The target is an archaeal non-specific serine/threonine protein kinase.

Target sequence: MKRVLKIGAEAEVYITKFLGYDVVVKRRLSKPYRIPEVDKMIREQRTKRELRIMHTVKLMGVNAPAVIFSDMENGIIVMEFVRGISLKEALDEKKPKEQVLKFLKRIGELVGILHKNDIIHGDLTPANIIIDDDTKDVFFIDFGLSEVSRELRLKAIDIHVFKESLKTLTDEYETYMLAFIEGYSKTFPRSSEVLKIEHEIEKMGRYVKG

Starting minibinder sequence: MDTDELQRKYLELLEKLKEGPKQKTNGSWRDVEEKMEQIIRENADDDDDDDDDIFFRLVNGSYLKEIFKKLFEE

The two are predicted to dock like this:
Amino acid sequence: MKRVLKIGAEAEVYITKFLGYDVVVKRRLSKPYRIPEVDKMIREQRTKRELRIMHTVKLMGVNAPAVIFSDMENGIIVMEFVRGISLKEALDEKKPKEQVLKFLKRIGELVGILHKNDIIHGDLTPANIIIDDDTKDVFFIDFGLSEVSRELRLKAIDIHVFKESLKTLTDEYETYMLAFIEGYSKTFPRSSEVLKIEHEIEKMGRYVKG
Amino acid sequence: MDTDELQRKYLELLEKLKEGPKQKTNGSWRDVEEKMEQIIRENADDDDDDDDDIFFRLVNGSYLKEIFKKLFEE
């Protein structure tokens, strides 16, 4: 049975059965405004990049869905369905604050590992962070906008996106960000430089016109 | 032989998953992924490139495309 999780501008994401297990299928959508050959090359390149990053982060000890199958030419990835509660759901359901603080610290530790290894998640939001039912550890999903970069500004944008998303979900976001920063600082030696840049980005956002 | 053998090993692992989840054991895709990476490393003879190329050939293999296609159509 197909259950649609997300239909975006770039891809359709749904759950289906494979060998009796729930799996996630991500299929990048063709764009009619592109030349067909160029569109196929772009979708293939992005699919390969996503697969490479999902593979690479696991080698550095950061959890991501297991890859089952890919049809790179057609922009298809079939991957593990990570069972658990997202950070967004944990906040929406108002899970105990002490428990959420532990999650935030662990999330910060793992994002620090990503950034130390020059991995930019690219869509670091509470909905893309799952507390895995089996291991009780943090998993990151949706590496579709991820990239490899040494730029501290891109790392700061990852943090800024997370912070802004957290603000929309809870009045406790300052306390939760402190826990995140505690973890982030433990695993990324240049964390203070990134956090300064994030602060400057936040100040610019306050001056944005309507 | 090596590509065919890798795919055969992968299919064997998939058959074990098809037997279904066990009460105590994770029939999880993570275990399959780890086992295949170990097989790849043990058979990555040389300084060939990196495991990326072998990994991509495994997950994007023509056998898997056929199986995947059939299973979704049923």

All structures and binding effects here are computed predictions, not measurements.

## Trial 1: Glu33Ser

In this model, Glu33Ser appears to leave binding no better or worse than in the starting design, our first reference. Glu33, in binder helix 2, lies against target Lys58 and Ala66, forming a salt bridge with the lysine and a hydrogen bond to the target's Val67 backbone. The shorter serine only grazes this patch, suggesting that these polar bonds add little net benefit.

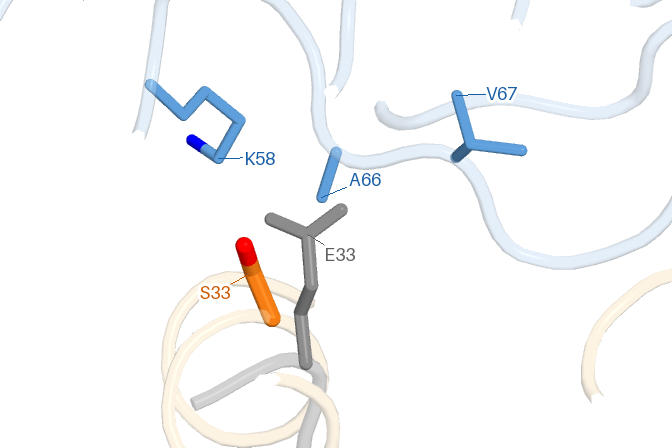
Glu33Ser near target Lys58, Ala66 and Val67, with the old side chain gray, the new one orange and target residues blue. Throughout, dashed lines are the polar contacts of just the one model drawn; the discussion ignores those that don't recur across predictions.

## Trial 2: Arg30Asp/Phe55Asn/Lys65Gln

With Arg30Asp/Phe55Asn/Lys65Gln, the binder is predicted to bind far less readily, and it cannot be placed reliably. In the reference, Arg30 pairs with target Glu80 and Asp132, Phe55 rests on target His55 and Val67, and Lys65 pairs with target Asp71. Reversing a charge, removing a ring and neutralizing a lysine could each hurt; this trial cannot separate them.

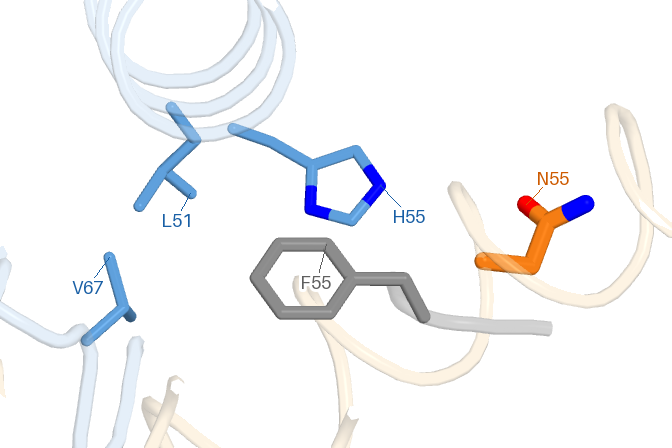
Phe55Asn laid onto the reference pose, with target Leu51, His55 and Val67.

## Trial 3: Gly27Tyr

Binding-wise, the Gly27Tyr variant is predicted to be essentially unchanged. This helix 2 position goes from having no lasting contact to making a backbone hydrogen bond with target Tyr21. Losses elsewhere, including binder Leu14's contact with target Leu19, may offset that gain. The reference stays.

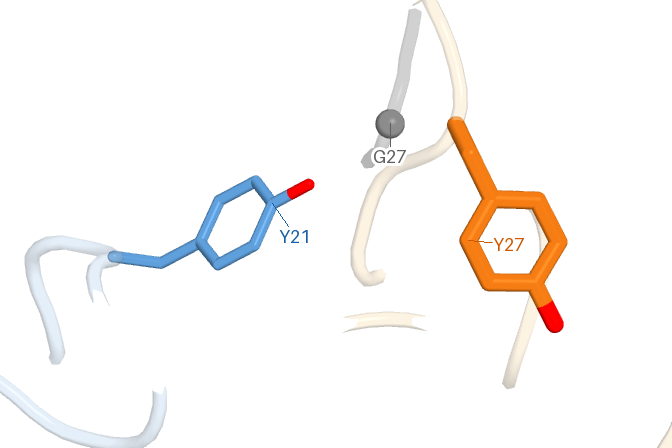
Gly27Tyr beside target Tyr21.

## Trial 4: Glu33Gln

The Glu33Gln variant's computed affinity is maintained. Glutamine keeps glutamate's shape and its packing against target Lys58 and Ala66, but gives up the salt bridge and the bond to target Val67. As with serine, the charge seems dispensable, though nothing is gained and Glu33 stays.

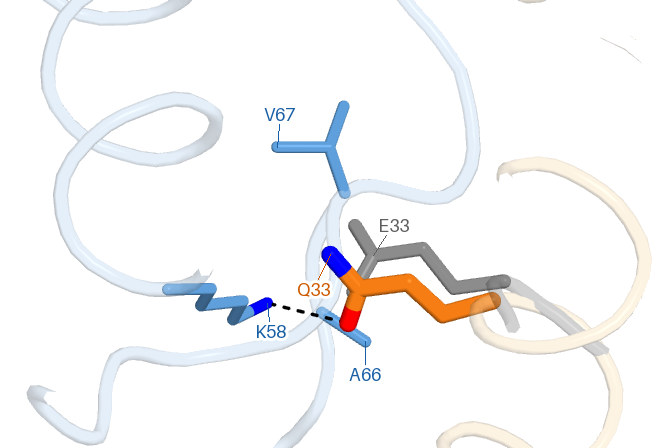
Glu33Gln with target Lys58, Ala66 and Val67.

## Trial 5: Lys65Gln

The complex bearing Lys65Gln is predicted to be looser than the reference. Lys65, in binder helix 4, lies against target Phe69 and forms a salt bridge with target Asp71. With neutral glutamine, no dependable binding arrangement emerges, so this charge pair probably matters. The drop is smaller than in trial 2, implying that the other changes there added damage.

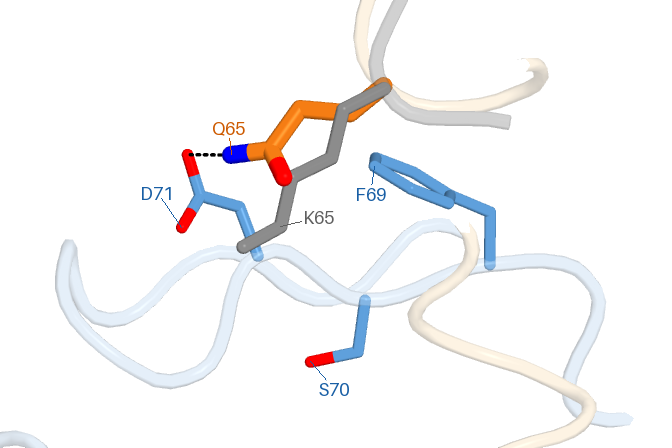
Lys65Gln with target Phe69, Ser70 and Asp71.

## Trial 6: Val59Ile

In this model, Val59Ile appears to make the binder better at binding, and the variant becomes the reference. Val59, in helix 3, touches target Val67 and shares a backbone hydrogen bond with target Ser70. Isoleucine keeps both and also reaches target Leu51 and Met72. Its extra carbon plausibly fills this hydrophobic patch more fully.

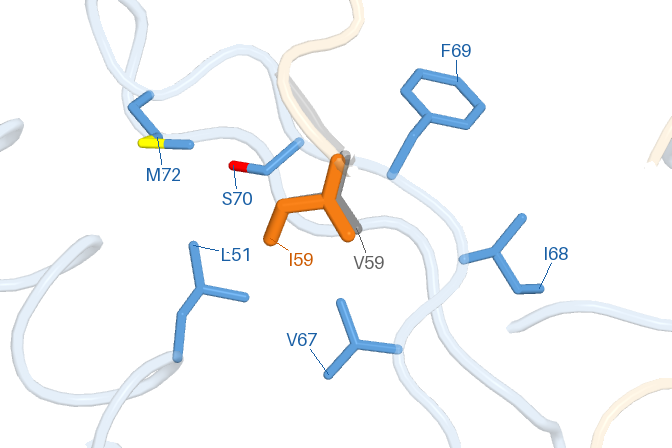
Val59Ile among target Leu51, Val67, Ser70 and Met72.

## Trial 7: Phe55His

Given Phe55His, the binder is expected to bind much less readily. The phenylalanine, in helix 3, sits against target Leu51, His55 and Val67, whereas the variant's placement is uncertain. Histidine is also aromatic, but probably too small or polar for this largely greasy surface.

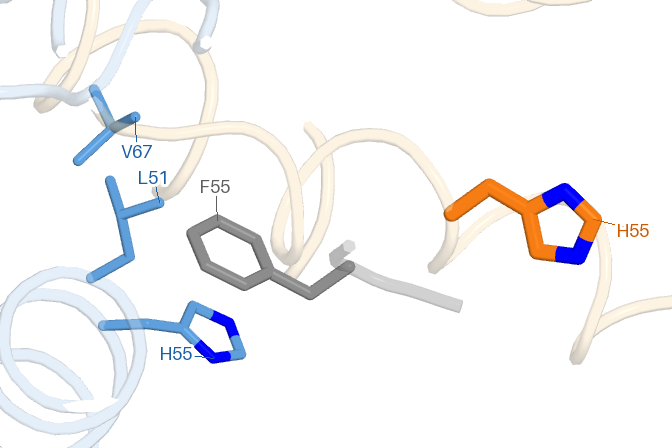
Phe55His laid onto the reference pose, with target Leu51, His55 and Val67.

## Trial 8: Lys24Arg

In predicted binding, the Lys24Arg variant is about unchanged. The loop lysine leans on target Gly20 and Tyr21, while arginine merely brushes Tyr21. That packing seems to count for little, and the change is not kept.

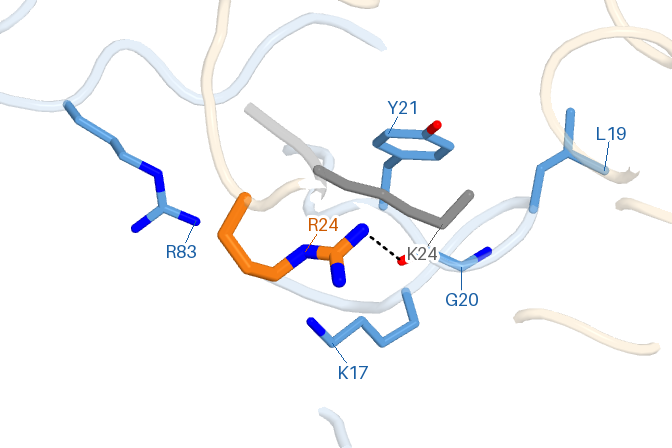
Lys24Arg near target Leu19, Gly20, Tyr21 and Arg83.

## Trial 9: Glu37Asp

The Glu37Asp variant's modelled affinity holds steady. Either acid can hydrogen-bond to target His55 from helix 2, which may explain why shortening is tolerated. Glu37 stays.

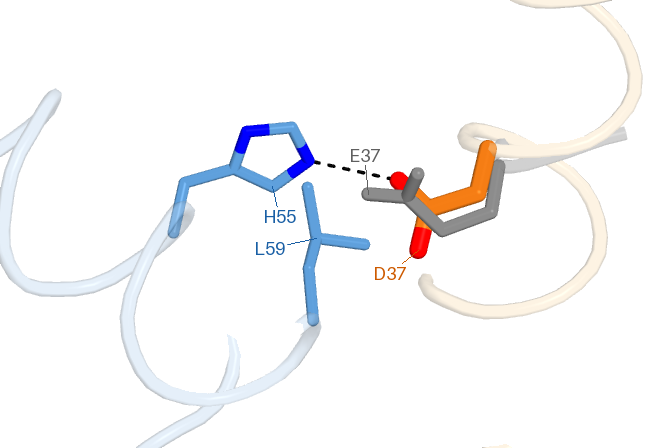
Glu37Asp with target His55 and Leu59.

## Trial 10: Asn26Leu/Phe56Tyr/Ile59Glu

The complex bearing Asn26Leu/Phe56Tyr/Ile59Glu is predicted to be far looser, with no trustworthy geometry. In the reference, Asn26 hydrogen-bonds to target Arg83, and Phe56 nestles among target Lys48, Leu51, Arg52 and Met72. Putting a charge into Ile59's hydrophobic patch is a plausible culprit, but none of these changes is tested alone.

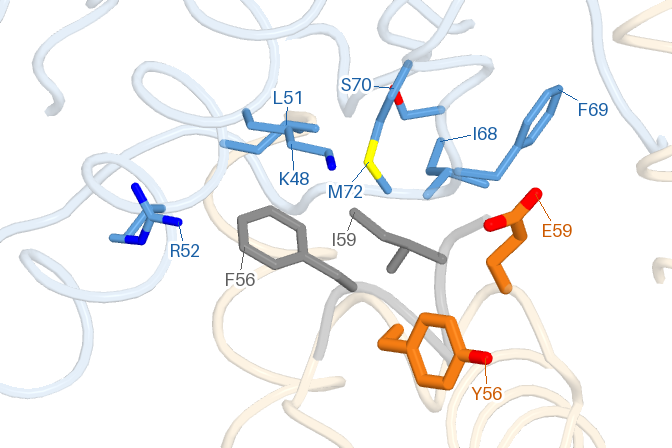
Phe56Tyr/Ile59Glu laid onto the reference pose, with target Lys48, Leu51, Arg52 and Met72.

## Trial 11: Asn60Asp

Asn60Asp appears to improve binding in this model, and joins Val59Ile in the reference. The loop asparagine only skims target Ser70 and Met72; aspartate settles against Met72. Binder Leu71 also gains contact with target Phe69, while binder Ile59 and Phe68 lose some packing. No new salt bridge appears, and the contacts do not clearly explain the gain.

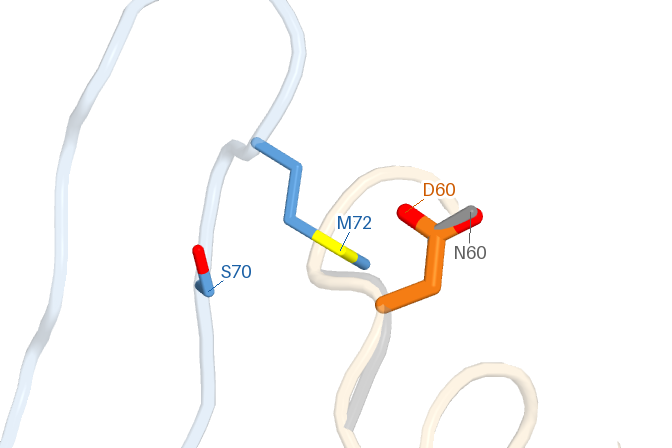
Asn60Asp with target Ser70 and Met72.

## Trial 12: Lys22Gly

Carrying Lys22Gly, the binder is predicted to bind as before. Neither residue makes lasting contact with the target from this loop position, and the change is not carried forward.

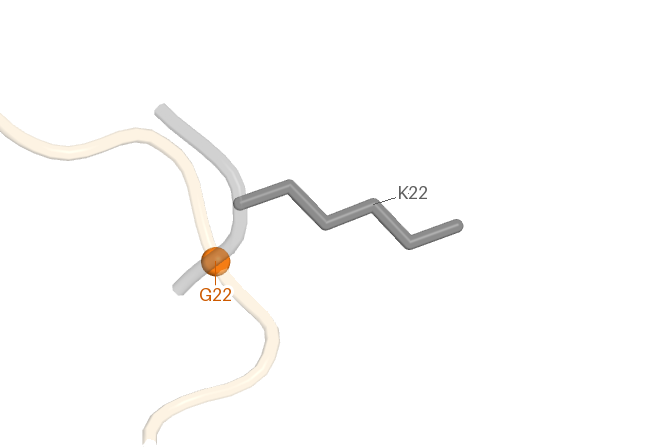
Lys22Gly, with no target residue close enough to draw.

## Trial 13: Gly20Phe/Arg41Tyr/Ile67Val

Binding-wise, the Gly20Phe/Arg41Tyr/Ile67Val variant is predicted to be severely impaired. Trimming Ile67 in helix 4 removes its contact with target Phe18. The binder's new Phe20 hardly reaches target Tyr21, and position 41 stays off the interface. Lost packing or a loop deprived of glycine's flexibility could contribute, but the cause is unresolved.

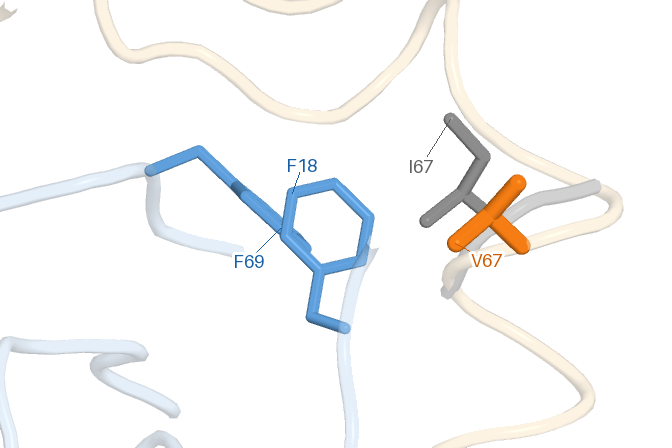
Ile67Val with target Phe18 and Phe69.

## Trial 14: Lys24Ser

The Lys24Ser variant's predicted affinity is maintained. In the current reference the lysine just grazes target Tyr21; with serine, a backbone hydrogen bond forms to target Arg83. This loop position again looks tolerant, and Lys24 stays.

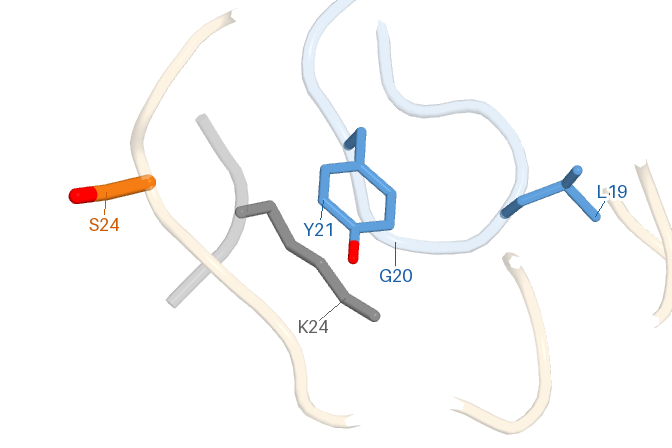
Lys24Ser near target Leu19, Gly20 and Tyr21.

## Trial 15: Phe68Val

The complex bearing Phe68Val is expected to be much looser than the reference. Phe68 reaches from binder helix 4 to target Phe69 and Ser70. Valine makes no steady contact, and binder Leu71 loses target Phe69 too. Valine is probably too short, and its branched shape also suits helices less well.

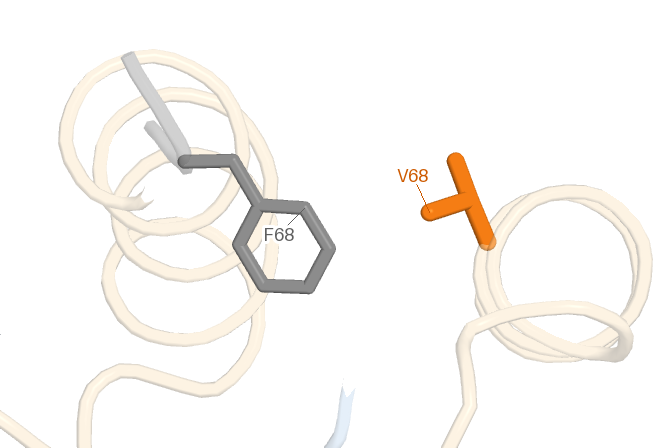
Phe68Val, with the old binder laid onto the new pose and no target residue close enough to draw.

## Trial 16: Tyr10His/Trp29Leu/Leu71Tyr

In this model, Tyr10His/Trp29Leu/Leu71Tyr appears to strengthen binding, and all three changes enter the reference. In helix 1, His10 keeps tyrosine's hydrogen bond to the target's Ile68 backbone and adds packing against target Phe69. In helix 2, Leu29 retains target Tyr21, Ile68 and Glu80 but gives up tryptophan's contacts with target Phe18, Asp22 and Val23. In helix 4, position 71 shifts from target Phe18 and Phe69 to Leu19.

Binder Asn26 also gains hydrogen bonds to target Glu80 and Arg83. The interface may have settled into a better fit, though no single change can take the credit.

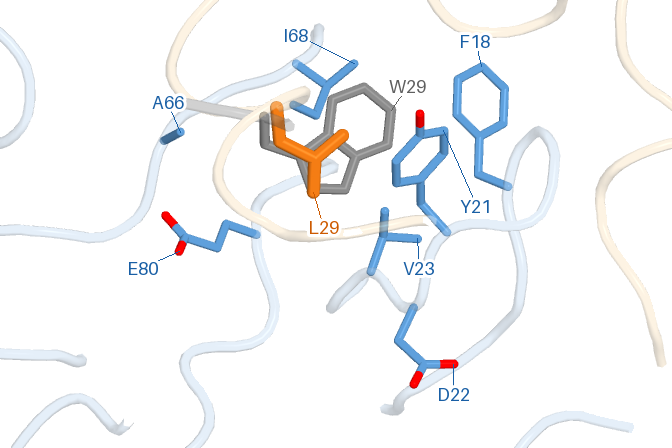
Trp29Leu among target Phe18, Tyr21, Val23, Ile68 and Glu80.

## Trial 17: Lys22Gly

With Lys22Gly on the new reference, the binder is predicted to bind less readily. Position 22 still has no steady contact, but binder Asn26 loses its bond to target Arg83, and packing shifts around binder Phe68 and Phe72. Perhaps this arrangement tolerates a flexible loop less well than that of trial 12: a neutral change need not stay neutral in another background.

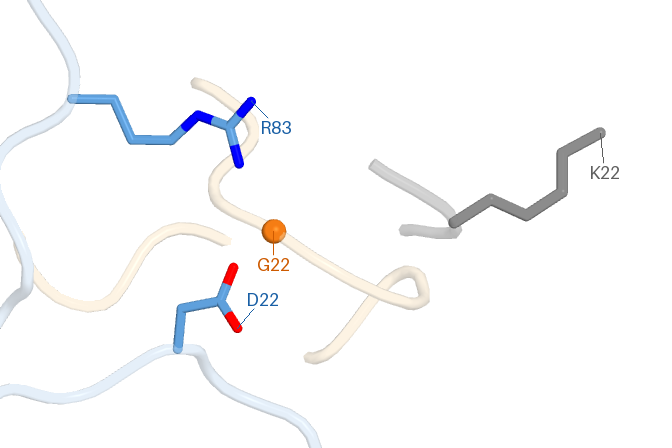
Lys22Gly, with the old binder laid onto the new pose, near target Asp22 and Arg83.

## Trial 18: Gly61Arg

In computed binding, the Gly61Arg variant is greatly impaired. Gly61, at the start of helix 4, shares a backbone hydrogen bond with target Ser70. Arginine loses it and scarcely touches target Phe69, while binder His10 loses its hold on target Ile68 and Phe69. A bulky side chain probably keeps the backbones apart.

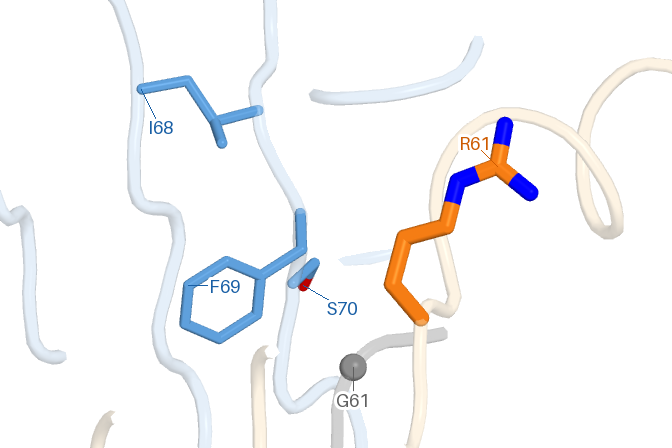
Gly61Arg with target Ile68, Phe69 and Ser70.

## What the predictions favor

The best design comes from trial 16 and carries Tyr10His/Trp29Leu/Val59Ile/Asn60Asp/Leu71Tyr. It is predicted to bind far better than the start, with a confidently modelled interface.

Final sequence: MDTDELQRKHLELLEKLKEGPKQKTNGSLRDVEEKMEQIIRENADDDDDDDDDIFFRLIDGSYLKEIFKKYFEE

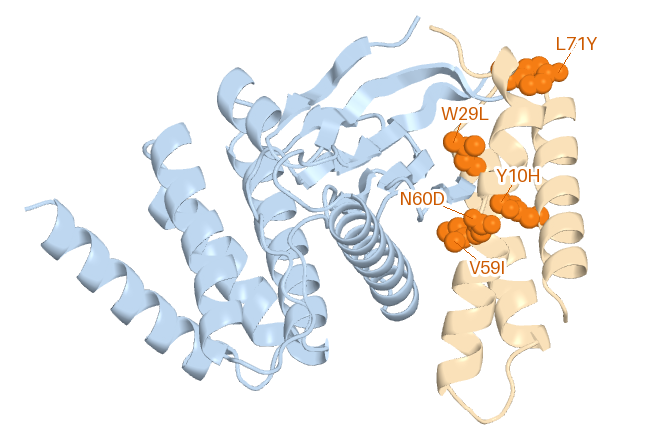
The final complex, with the target pale blue, the binder pale orange and changed side chains as orange spheres.

The predictions favor ample hydrophobic side chains at the heart of the interface: binder Phe55 and Ile59 against target Leu51, with binder Phe56 alongside, and binder Phe68 against target Phe18 and Leu19. Binder Ile59 and Gly61 hold target Ser70 backbone to backbone, and between them Asp60 is preferred to asparagine. Binder His10, Leu29 and Tyr71 are favored as a set.

Charged positions differ in importance. Lysine beats glutamine at binder position 65 in the starting design, although its salt bridge is absent from the final interface. Binder Arg30 complements target Glu80 and Asp132, but is never tested alone. Binder positions 24, 33 and 37 accept the polar alternatives tried.

The predictions argue against smaller or polar residues at binder position 55, a short side chain at 68, bulk at 61 and, in the final background, glycine at 22.